# Antibody swaps at the surface of a Kribbella KTSC domain-containing protein

The target is a KTSC domain-containing protein from Kribbella, possibly a single domain of it, and the binder is an antibody Fv.

Target sequence: MTTVAAVPQPAVCRVRVWFGEHVIADYTAEPALAMKYQAGMTRRFASLRVTIEPAVTAVRPSAGDS

Starting design: VH: QVQLQESGPGLVKPSETLSLTCTVSGGSISNSEYFWGWIRQPPGKGLEWIGSIYQLRLTSYNPSLKSRVTISVDTSKNQFSLKMNSMTAADTAVYYCARLEFLEDGDDPDTLVLTIAYWGQGTLVTVSS VL: QSALTQPPSVSGAPGQRVAISCTGSSAFSGSRFIVHWYQQLPRTAPKLLIYGNSNRPSGVPDRFSGSQSGTSASLVITGLQPEDEADYFCQSYDSGRSVFVFGTGTKVTVL

Structure prediction before any mutation:
Amino acid sequence: MTTVAAVPQPAVCRVRVWFGEHVIADYTAEPALAMKYQAGMTRRFASLRVTIEPAVTAVRPSAGDS
Amino acid sequence: QVQLQESGPGLVKPSETLSLTCTVSGGSISNSEYFWGWIRQPPGKGLEWIGSIYQLRLTSYNPSLKSRVTISVDTSKNQFSLKMNSMTAADTAVYYCARLEFLEDGDDPDTLVLTIAYWGQGTLVTVSS
Amino acid sequence: QSALTQPPSVSGAPGQRVAISCTGSSAFSGSRFIVHWYQQLPRTAPKLLIYGNSNRPSGVPDRFSGSQSGTSASLVITGLQPEDEADYFCQSYDSGRSVFVFGTGTKVTVL
């Protein structure tokens, strides 16, 4: 049995700006917008760590949907 | 003009905890624009960043010191403080408090650089062994 | 390991030009290299001299200038004065480790 697990393509990416271990900005969008945001924050805040990571859109529980 | 003044013991025994306070005058510790930090300098040697605090409670510490450092704020006294546990002779240094702020980069005004803009006078802490 | 290396000392006669280099390790090559400079007169606290590579705060004479290329930065003092005799430290930020890193320091001697 050949198992080629299709890794889900991320529907979104998450961009975070860090002060130490604290997240001080947190943005999630489709990859093109997330990359634009990451580039902007990296340019804006040269003295802070900025990360971008794939994320998967989760289905929210109907009872917790606001 | 903002002024920063360190206070605390000049002598600490090995394995004990250092406790230093920085009193801020000419400005408010509660101003959310600023970061407040501690830097040290062993006699005749270079500078080492210890850590900083932002918005009264968000801390960032030098990884080499993180396990034994705590920075906190007392808004009622307009002060912030450093505690450093388990002091050794290697921790003998002049300790500076500082105000850090975002300043514009010279080549790109849309870029902000976190800069150590104002320093206290420094206080010598000797760890006797 | 992140490091900023400076020459231990430089010297010049009054009126001359001296330059102090600040060279970052490979830890600084993956992001923008932005350097601040601090002057420390004997037995005093450091004072901000140059920020963001090239900006002078109010009150700093225009004989002090800074520049940056790649992972190297330079502080230049023209028209050297006796009161410029001090230690000079560069400083940058290692974003990968979230650490403020100071240079090894340079003593400027005015002959």
């Amino acid at each position: 049995m050949t198992t080629v697990a299709a890794v889900p393509q991320p529907a979104v990416c998450r961009v975070r700006v860090w002060f130490g271990e604290h997240v001080i900005a947190d943005y999630t969008a489709e990859p093109a917008l997330a990359m634009k945001y990451q580039a902007g924050m990296t340019r804006r805040f040269a003295s802070l760590r900025v990360t971008i990571e794939p994320a998967v859109t989760a289905v929210r529980p109907s009872a917790g949907d606001s | 003009q903002v002024q920063l003044q360190e206070s605390g013991p000049g002598l600490v025994k090995p394995s004990e905890t250092l406790s230093l306070t920085c009193t801020v005058s000419g400005g408010s510790i509660s101003n959310s624009e600023y970061f407040w930090g501690w830097i040290r300098q062993p006699p005749g040697k270079g500078l080492e960043w210890i850590g900083s605090i932002y918005q009264l409670r968000l801390t960032s510490y030098n990884p080499s010191l993180k396990s034994r450092v705590t920075i906190s704020v007392d808004t009622s006294k307009n002060q912030f403080s450093l505690k450093m546990n388990s002091m050794t002779a290697a921790d003998t240094a002049v300790y500076y408090c500082a105000r850090l702020e975002f300043l514009e980069d010279g080549d790109d005004p849309d870029t902000l650089v976190l800069t150590i803009a104002y320093w206290g006078q420094g206080t010598l802490v000797t760890v006797s062994s | 390991q992140s490091a900023l290396t400076q020459p231990p000392s430089v010297s010049g006669a009054p009126g001359q030009r001296v330059a102090i280099s600040c060279t970052g390790s490979s830890a600084f090559s993956g992001s923008r290299f932005i350097v601040h400079w601090y002057q420390q007169l004997p037995r005093t606290a450091p004072k901000l001299l140059i920020y963001g590579n090239s900006n002078r705060p109010s009150g700093v004479p225009d004989r002090f200038s800074g520049s940056q290329s790649g992972t190297s930065a330079s502080l230049v003092i023209t028209g050297l004065q006796p009161e410029d005799e001090a230690d000079y430290f560069c400083q940058s930020y290692d974003s990968g480790r979230s650490v403020f890193v100071f240079g090894t320091g340079t003593k400027v001697t005015v002959l």

Numbering runs sequentially along each chain, not by an antibody scheme. The structures and outcomes described here come from computation, not from measurement.

The site joins two stretches of the target. In one, strand residues Phe19 and His22 flank a short loop containing Glu21. In the other, helical Arg43 and Arg44 lead into a loop carrying Phe45, Ala46, Ser47 and Leu48. At the start, heavy-chain CDR-H1 and CDR-H2 meet the first stretch, while CDR-H3 and light-chain Tyr93 meet the second.

Each mutant is made from and compared with the template, meaning the best design so far.

## Heavy-chain L58F and L114G

Heavy-chain Leu58 in CDR-H2 rests against target Phe19 and His22, while Leu114 in CDR-H3 hydrogen-bonds through its backbone to target Ser47. Swapping them for phenylalanine and glycine is predicted to impair binding, and the template stays. The mutant cannot be placed reliably on the target. A crowding ring or a loosened loop could be responsible.

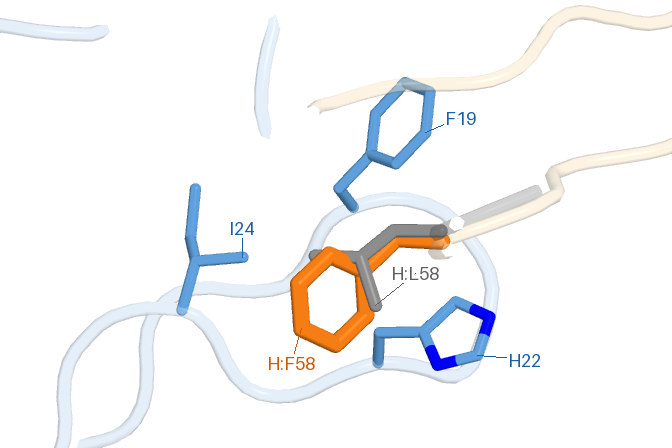
Heavy-chain L58F, laid onto the earlier design's pose, with the old side chain gray, the new one orange, and target Phe19, His22 and Ile24 blue. Here and below, any dashes link polar atoms that lie close in one sampled model; the description keeps to bonds found in a majority of the models.

## Heavy-chain F102S

This swap puts serine in place of CDR-H3 Phe102, which lies against target Phe45 and Leu48. The mutant underperforms in silico and is dropped. Its pose is uncertain, but a small polar side chain probably cannot cover this hydrophobic patch as a ring does.

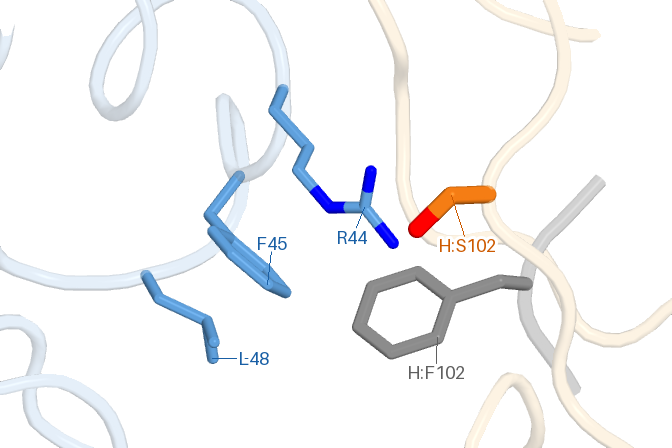
Heavy-chain F102S with target Arg44, Phe45 and Leu48.

## Heavy-chain L114H

Heavy-chain Leu114, whose backbone bonds to target Ser47, now changes alone, to histidine. By the model, this mutant is less likely to bind, so leucine remains. No dependable pose emerges. Histidine offers the same backbone groups, which suggests that the leucine side chain matters, perhaps by supporting the shape of CDR-H3.

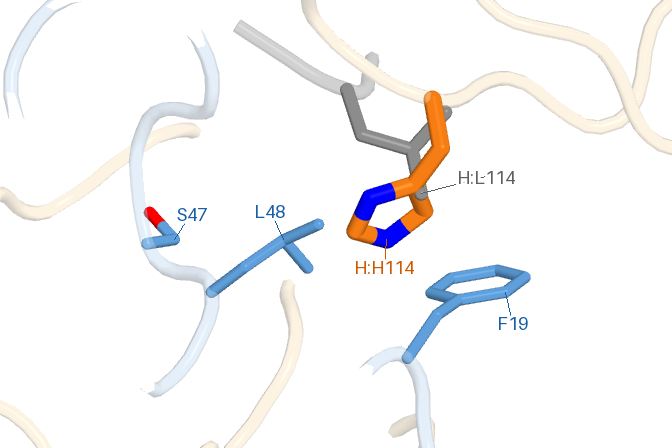
Heavy-chain L114H with target Phe19, Ser47 and Leu48.

## Heavy-chain S52V and L114Q

Valine replaces CDR-H2 Ser52, which grazes target Phe19, and glutamine replaces heavy-chain Leu114, the backbone partner of target Ser47. The pair is expected to reduce affinity and is not kept. Again the complex is too uncertain to read. Every mutant lacking Leu114 fares worse, consistent with a need for an aliphatic side chain there, although the effect of S52V remains unknown.

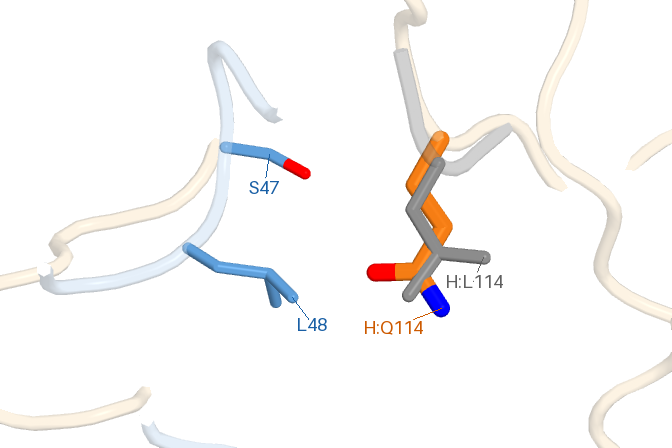
Heavy-chain L114Q with target Ser47 and Leu48.

## Heavy-chain L103R and V113A

In CDR-H3, Leu103 has no consistent target contact and Val113 only brushes target Ser47. Changing them to arginine and alanine leaves predicted binding about level, and the template stands. Arg103 finds no stable partner, and Ala113 keeps the faint contact. Neither original side chain appears to contribute much to the interface.

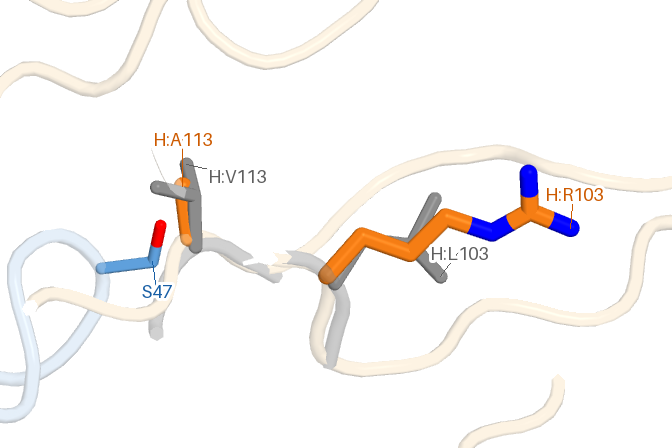
Heavy-chain V113A and L103R with target Ser47.

## Heavy-chain I53M

Ile53 in CDR-H2, which makes no lasting contact with the target, becomes methionine. The mutant outperforms the template in silico and takes its place. Met53 has no steady contact either, but light-chain Ser95 now rests against target Arg49. The flexible side chain may subtly alter how the Fv sits, though the local contacts do not explain the gain.

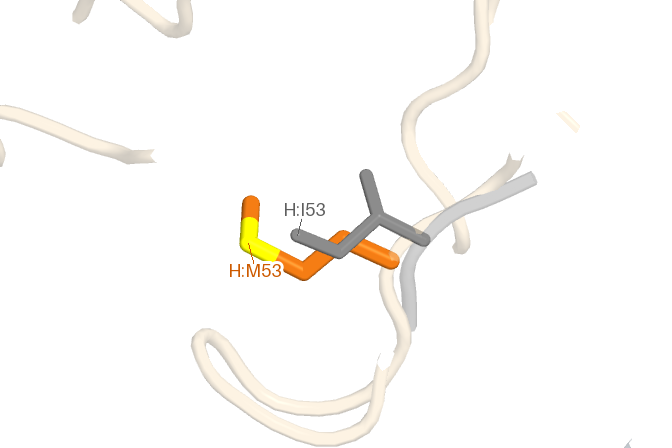
Heavy-chain I53M, with no target residue near enough to be drawn.

## Light-chain F28Y

This swap adds a hydroxyl to CDR-L1 Phe28, a residue without persistent target contacts. Expected affinity is essentially unchanged, and phenylalanine is retained. Tyr28 does not engage the target either, so the hydroxyl presumably has little to gain or disturb.

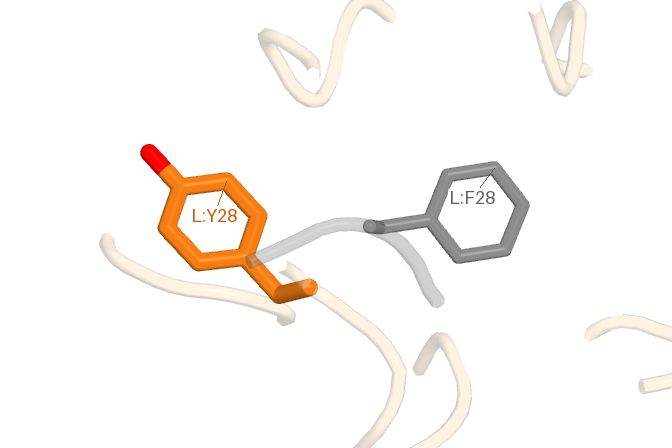
Light-chain F28Y, with no target residue close enough to show.

## Light-chain I34D

Ile34 in CDR-L1 sits against target Ala46 and is exchanged for aspartate. The model makes this mutant far less likely to bind, and isoleucine stays. Asp34 only skims Ala46. In this template, the swap may give up nonpolar contact while leaving a charge poorly accommodated.

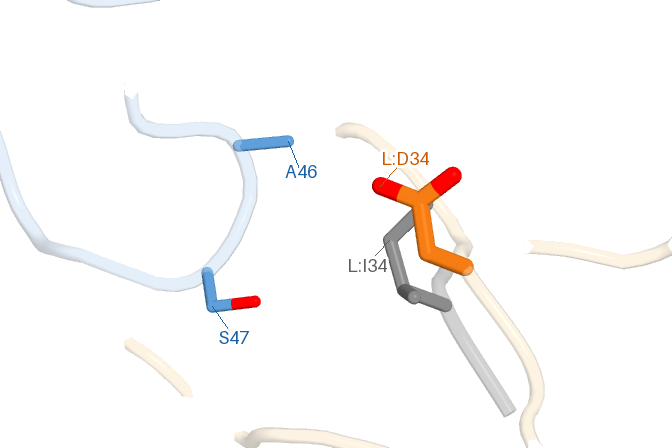
Light-chain I34D with target Ala46 and Ser47.

## Heavy-chain L112I and V113H

CDR-H3 Leu112 forms backbone-to-backbone hydrogen bonds with target Arg44 and Ala46 and leans on Arg44, while neighboring Val113 has no steady contact in this template. Swapping them for isoleucine and histidine is predicted to improve binding, and both are carried forward.

Ile112 preserves those interactions and also reaches target Phe45, while His113 lightly touches target Ala46. Isoleucine branches close to the backbone and favors extended conformations, which may suit this pairing of main chains. The credit cannot be assigned to either swap alone.

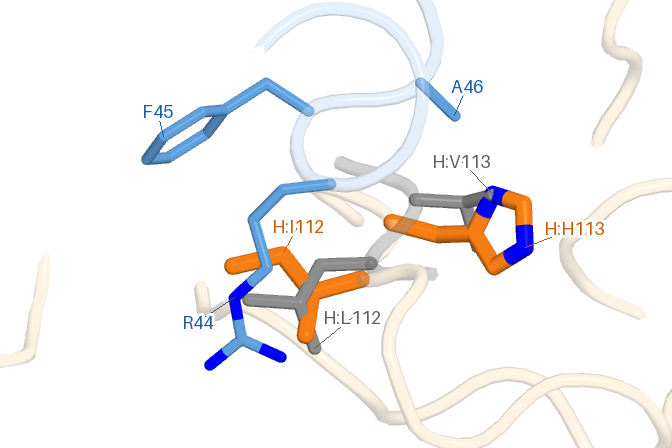
Heavy-chain L112I and V113H with target Arg44, Phe45 and Ala46.

## Light-chain F100Y

Tyrosine replaces CDR-L3 Phe100, whose ring contacts target Phe19. The swap is expected to reduce affinity sharply and is discarded. With no trustworthy pose, the reason is tentative: the space around Phe19 may be too tight or too nonpolar for a hydroxyl.

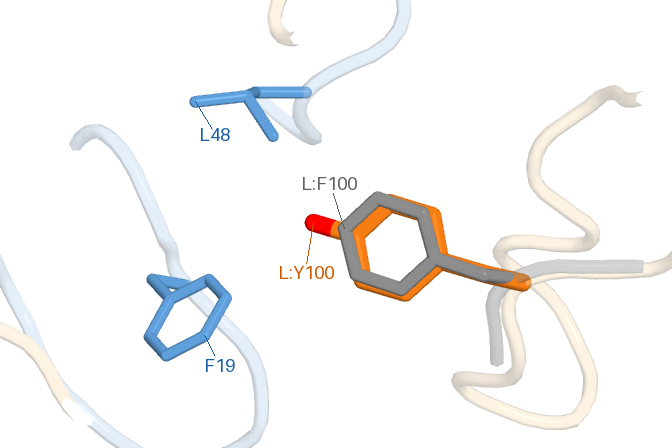
Light-chain F100Y, laid onto the earlier design's pose, with target Phe19 and Leu48.

## Heavy-chain I112M

Heavy-chain Ile112, which pairs with the target backbone and nestles against Arg44 and Phe45, becomes methionine. This mutant underperforms by a wide margin in silico, so the template keeps isoleucine. Met112 holds the hydrogen bonds and the Arg44 contact but misses Phe45, as leucine does. Side-chain shape therefore seems to count here beyond hydrophobicity, and methionine's flexibility may add a cost.

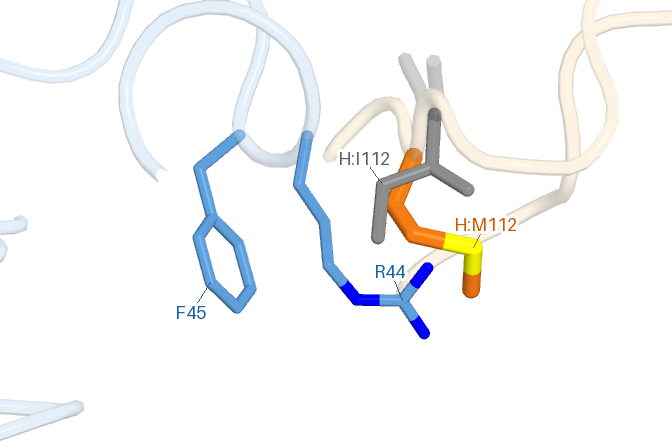
Heavy-chain I112M with target Arg44 and Phe45.

## Light-chain I34D alongside heavy-chain Ile112 and His113

Aspartate again replaces light-chain Ile34, which in the current template only grazes target Ala46 and Ser47. This time the mutant is more likely to bind, by the model, and becomes the template.

Asp34 settles against Ala46, and light-chain Tyr93 gains a hydrogen bond to the backbone of target Gly20. The two templates given this swap differ only by heavy-chain L112I and V113H. Those changes may reshape the area around Ala46, leaving less isoleucine contact to lose and a better setting for aspartate.

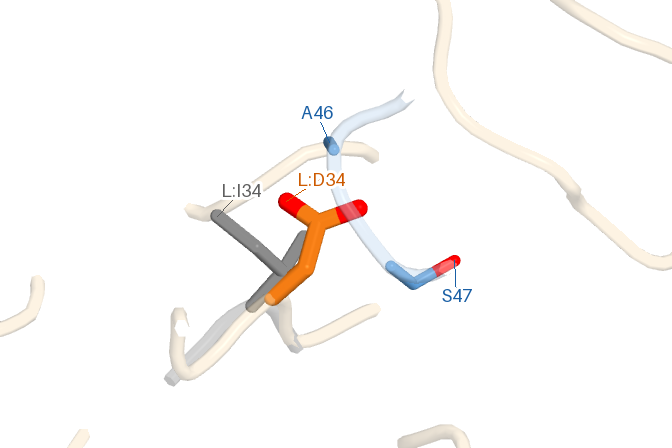
Light-chain I34D beside target Ala46 and Ser47.

## Light-chain D34Y

Light-chain Asp34, in contact with target Ala46, is swapped for tyrosine. The change is predicted to impair binding, and aspartate is kept. Tyr34 still meets Ala46, but light-chain Arg32 no longer does. The bulky ring may push its neighbor away from this small patch.

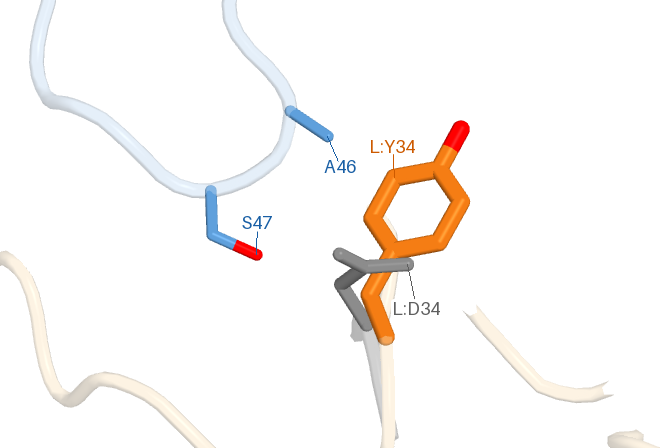
Light-chain D34Y with target Ala46 and Ser47.

## Heavy-chain F35W and S60D

Phe35 in CDR-H1 and Ser60 in CDR-H2 both lie against target Phe19, and they become tryptophan and aspartate. A large loss of affinity is expected, and neither swap is adopted. Both new residues still contact Phe19, so lost contacts do not explain the result. The larger ring may fit poorly, or the carboxylate may be costly to bury beside an aromatic group.

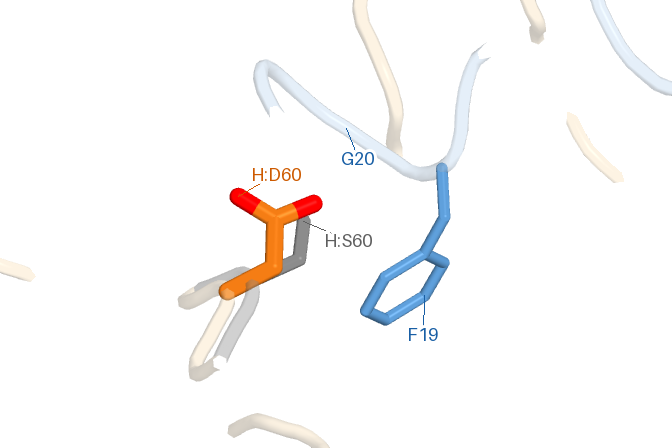
Heavy-chain S60D with target Phe19 and Gly20.

## Heavy-chain D110Q

CDR-H3 Asp110 lies along target Arg43, forms a salt bridge with it, and hydrogen-bonds through its backbone to target Arg44. With glutamine here, the mutant performs about as well as the template in silico and does not replace it. Gln110 loses only the salt bridge. That charge pair seems dispensable, possibly because heavy-chain Asp108 also pairs with Arg43.

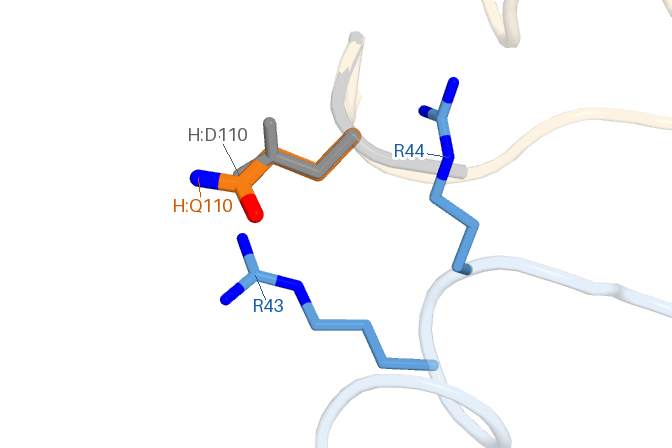
Heavy-chain D110Q with target Arg43 and Arg44.

## Light-chain R32Y

Tyrosine takes the place of CDR-L1 Arg32, which hydrogen-bonds to the backbone of target Arg43 and contacts target Ala46. Binding becomes less likely, by the model, so arginine remains. Tyr32 keeps the Ala46 contact but lacks the hydrogen bond. Arginine's long, flexible side chain is probably better able to bring a donor to that backbone.

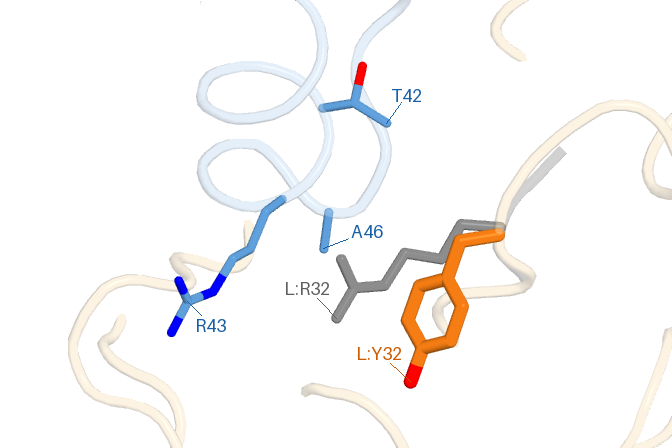
Light-chain R32Y with target Thr42, Arg43 and Ala46.

## Light-chain S95A

Ser95 in CDR-L3 rests on target Arg49, and the swap to alanine removes its hydroxyl. Predicted binding hardly moves, and the template keeps serine. Ala95 makes the same contact, suggesting that the hydroxyl adds little.

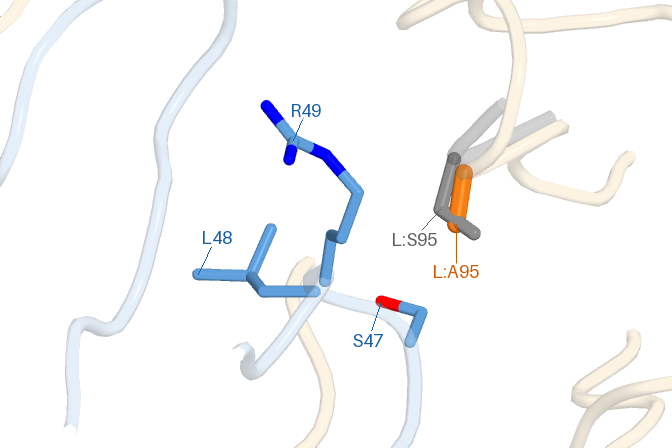
Light-chain S95A with target Ser47, Leu48 and Arg49.

## Heavy-chain I53M, L112I and V113H with light-chain I34D

The best design overall carries these four swaps. It far outperforms the starting design in silico, and its interface is predicted with confidence.

Final design: VH: QVQLQESGPGLVKPSETLSLTCTVSGGSISNSEYFWGWIRQPPGKGLEWIGSMYQLRLTSYNPSLKSRVTISVDTSKNQFSLKMNSMTAADTAVYYCARLEFLEDGDDPDTIHLTIAYWGQGTLVTVSS VL: QSALTQPPSVSGAPGQRVAISCTGSSAFSGSRFDVHWYQQLPRTAPKLLIYGNSNRPSGVPDRFSGSQSGTSASLVITGLQPEDEADYFCQSYDSGRSVFVFGTGTKVTVL

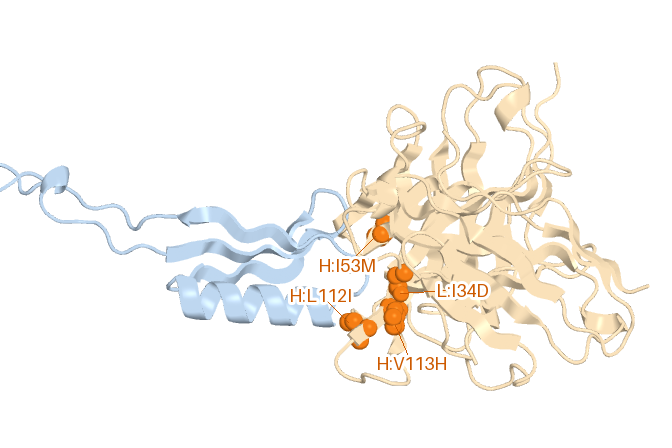
The whole final complex, with the target pale blue, the binder pale orange, and side chains that differ from the start as orange spheres.

## What the target wants from a binder

Around target Phe19, the predictions favor an uncharged, largely aromatic enclosure of heavy-chain Phe35, Tyr54 and Ser60 with light-chain Phe100. They strongly disfavor light-chain F100Y and the heavy-chain pair F35W and S60D. Nearby, heavy-chain Leu58 and Thr59 meet target His22, and Lys66 pairs with target Glu21, though none of these is tested alone.

Along the target's helix and loop, they favor backbone pairing supported by well-shaped hydrophobic side chains. Heavy-chain Ile112 reaches target Phe45 where leucine and methionine do not, and heavy-chain Phe102 covers Phe45 and Leu48. Serine at heavy-chain 102 is best avoided, and leucine is the preferred residue tried at 114. Light-chain Arg32 and Tyr93 supply hydrogen bonds to the target backbone, while the charge of heavy-chain Asp110 and the hydroxyl of light-chain Ser95 appear optional.

Beside target Ala46, the predictions disfavor tyrosine at light-chain 32 or 34, and they prefer aspartate at 34 only in the template carrying heavy-chain Ile112 and His113. That group is best kept together, along with heavy-chain Met53, whose predicted benefit appears to be indirect.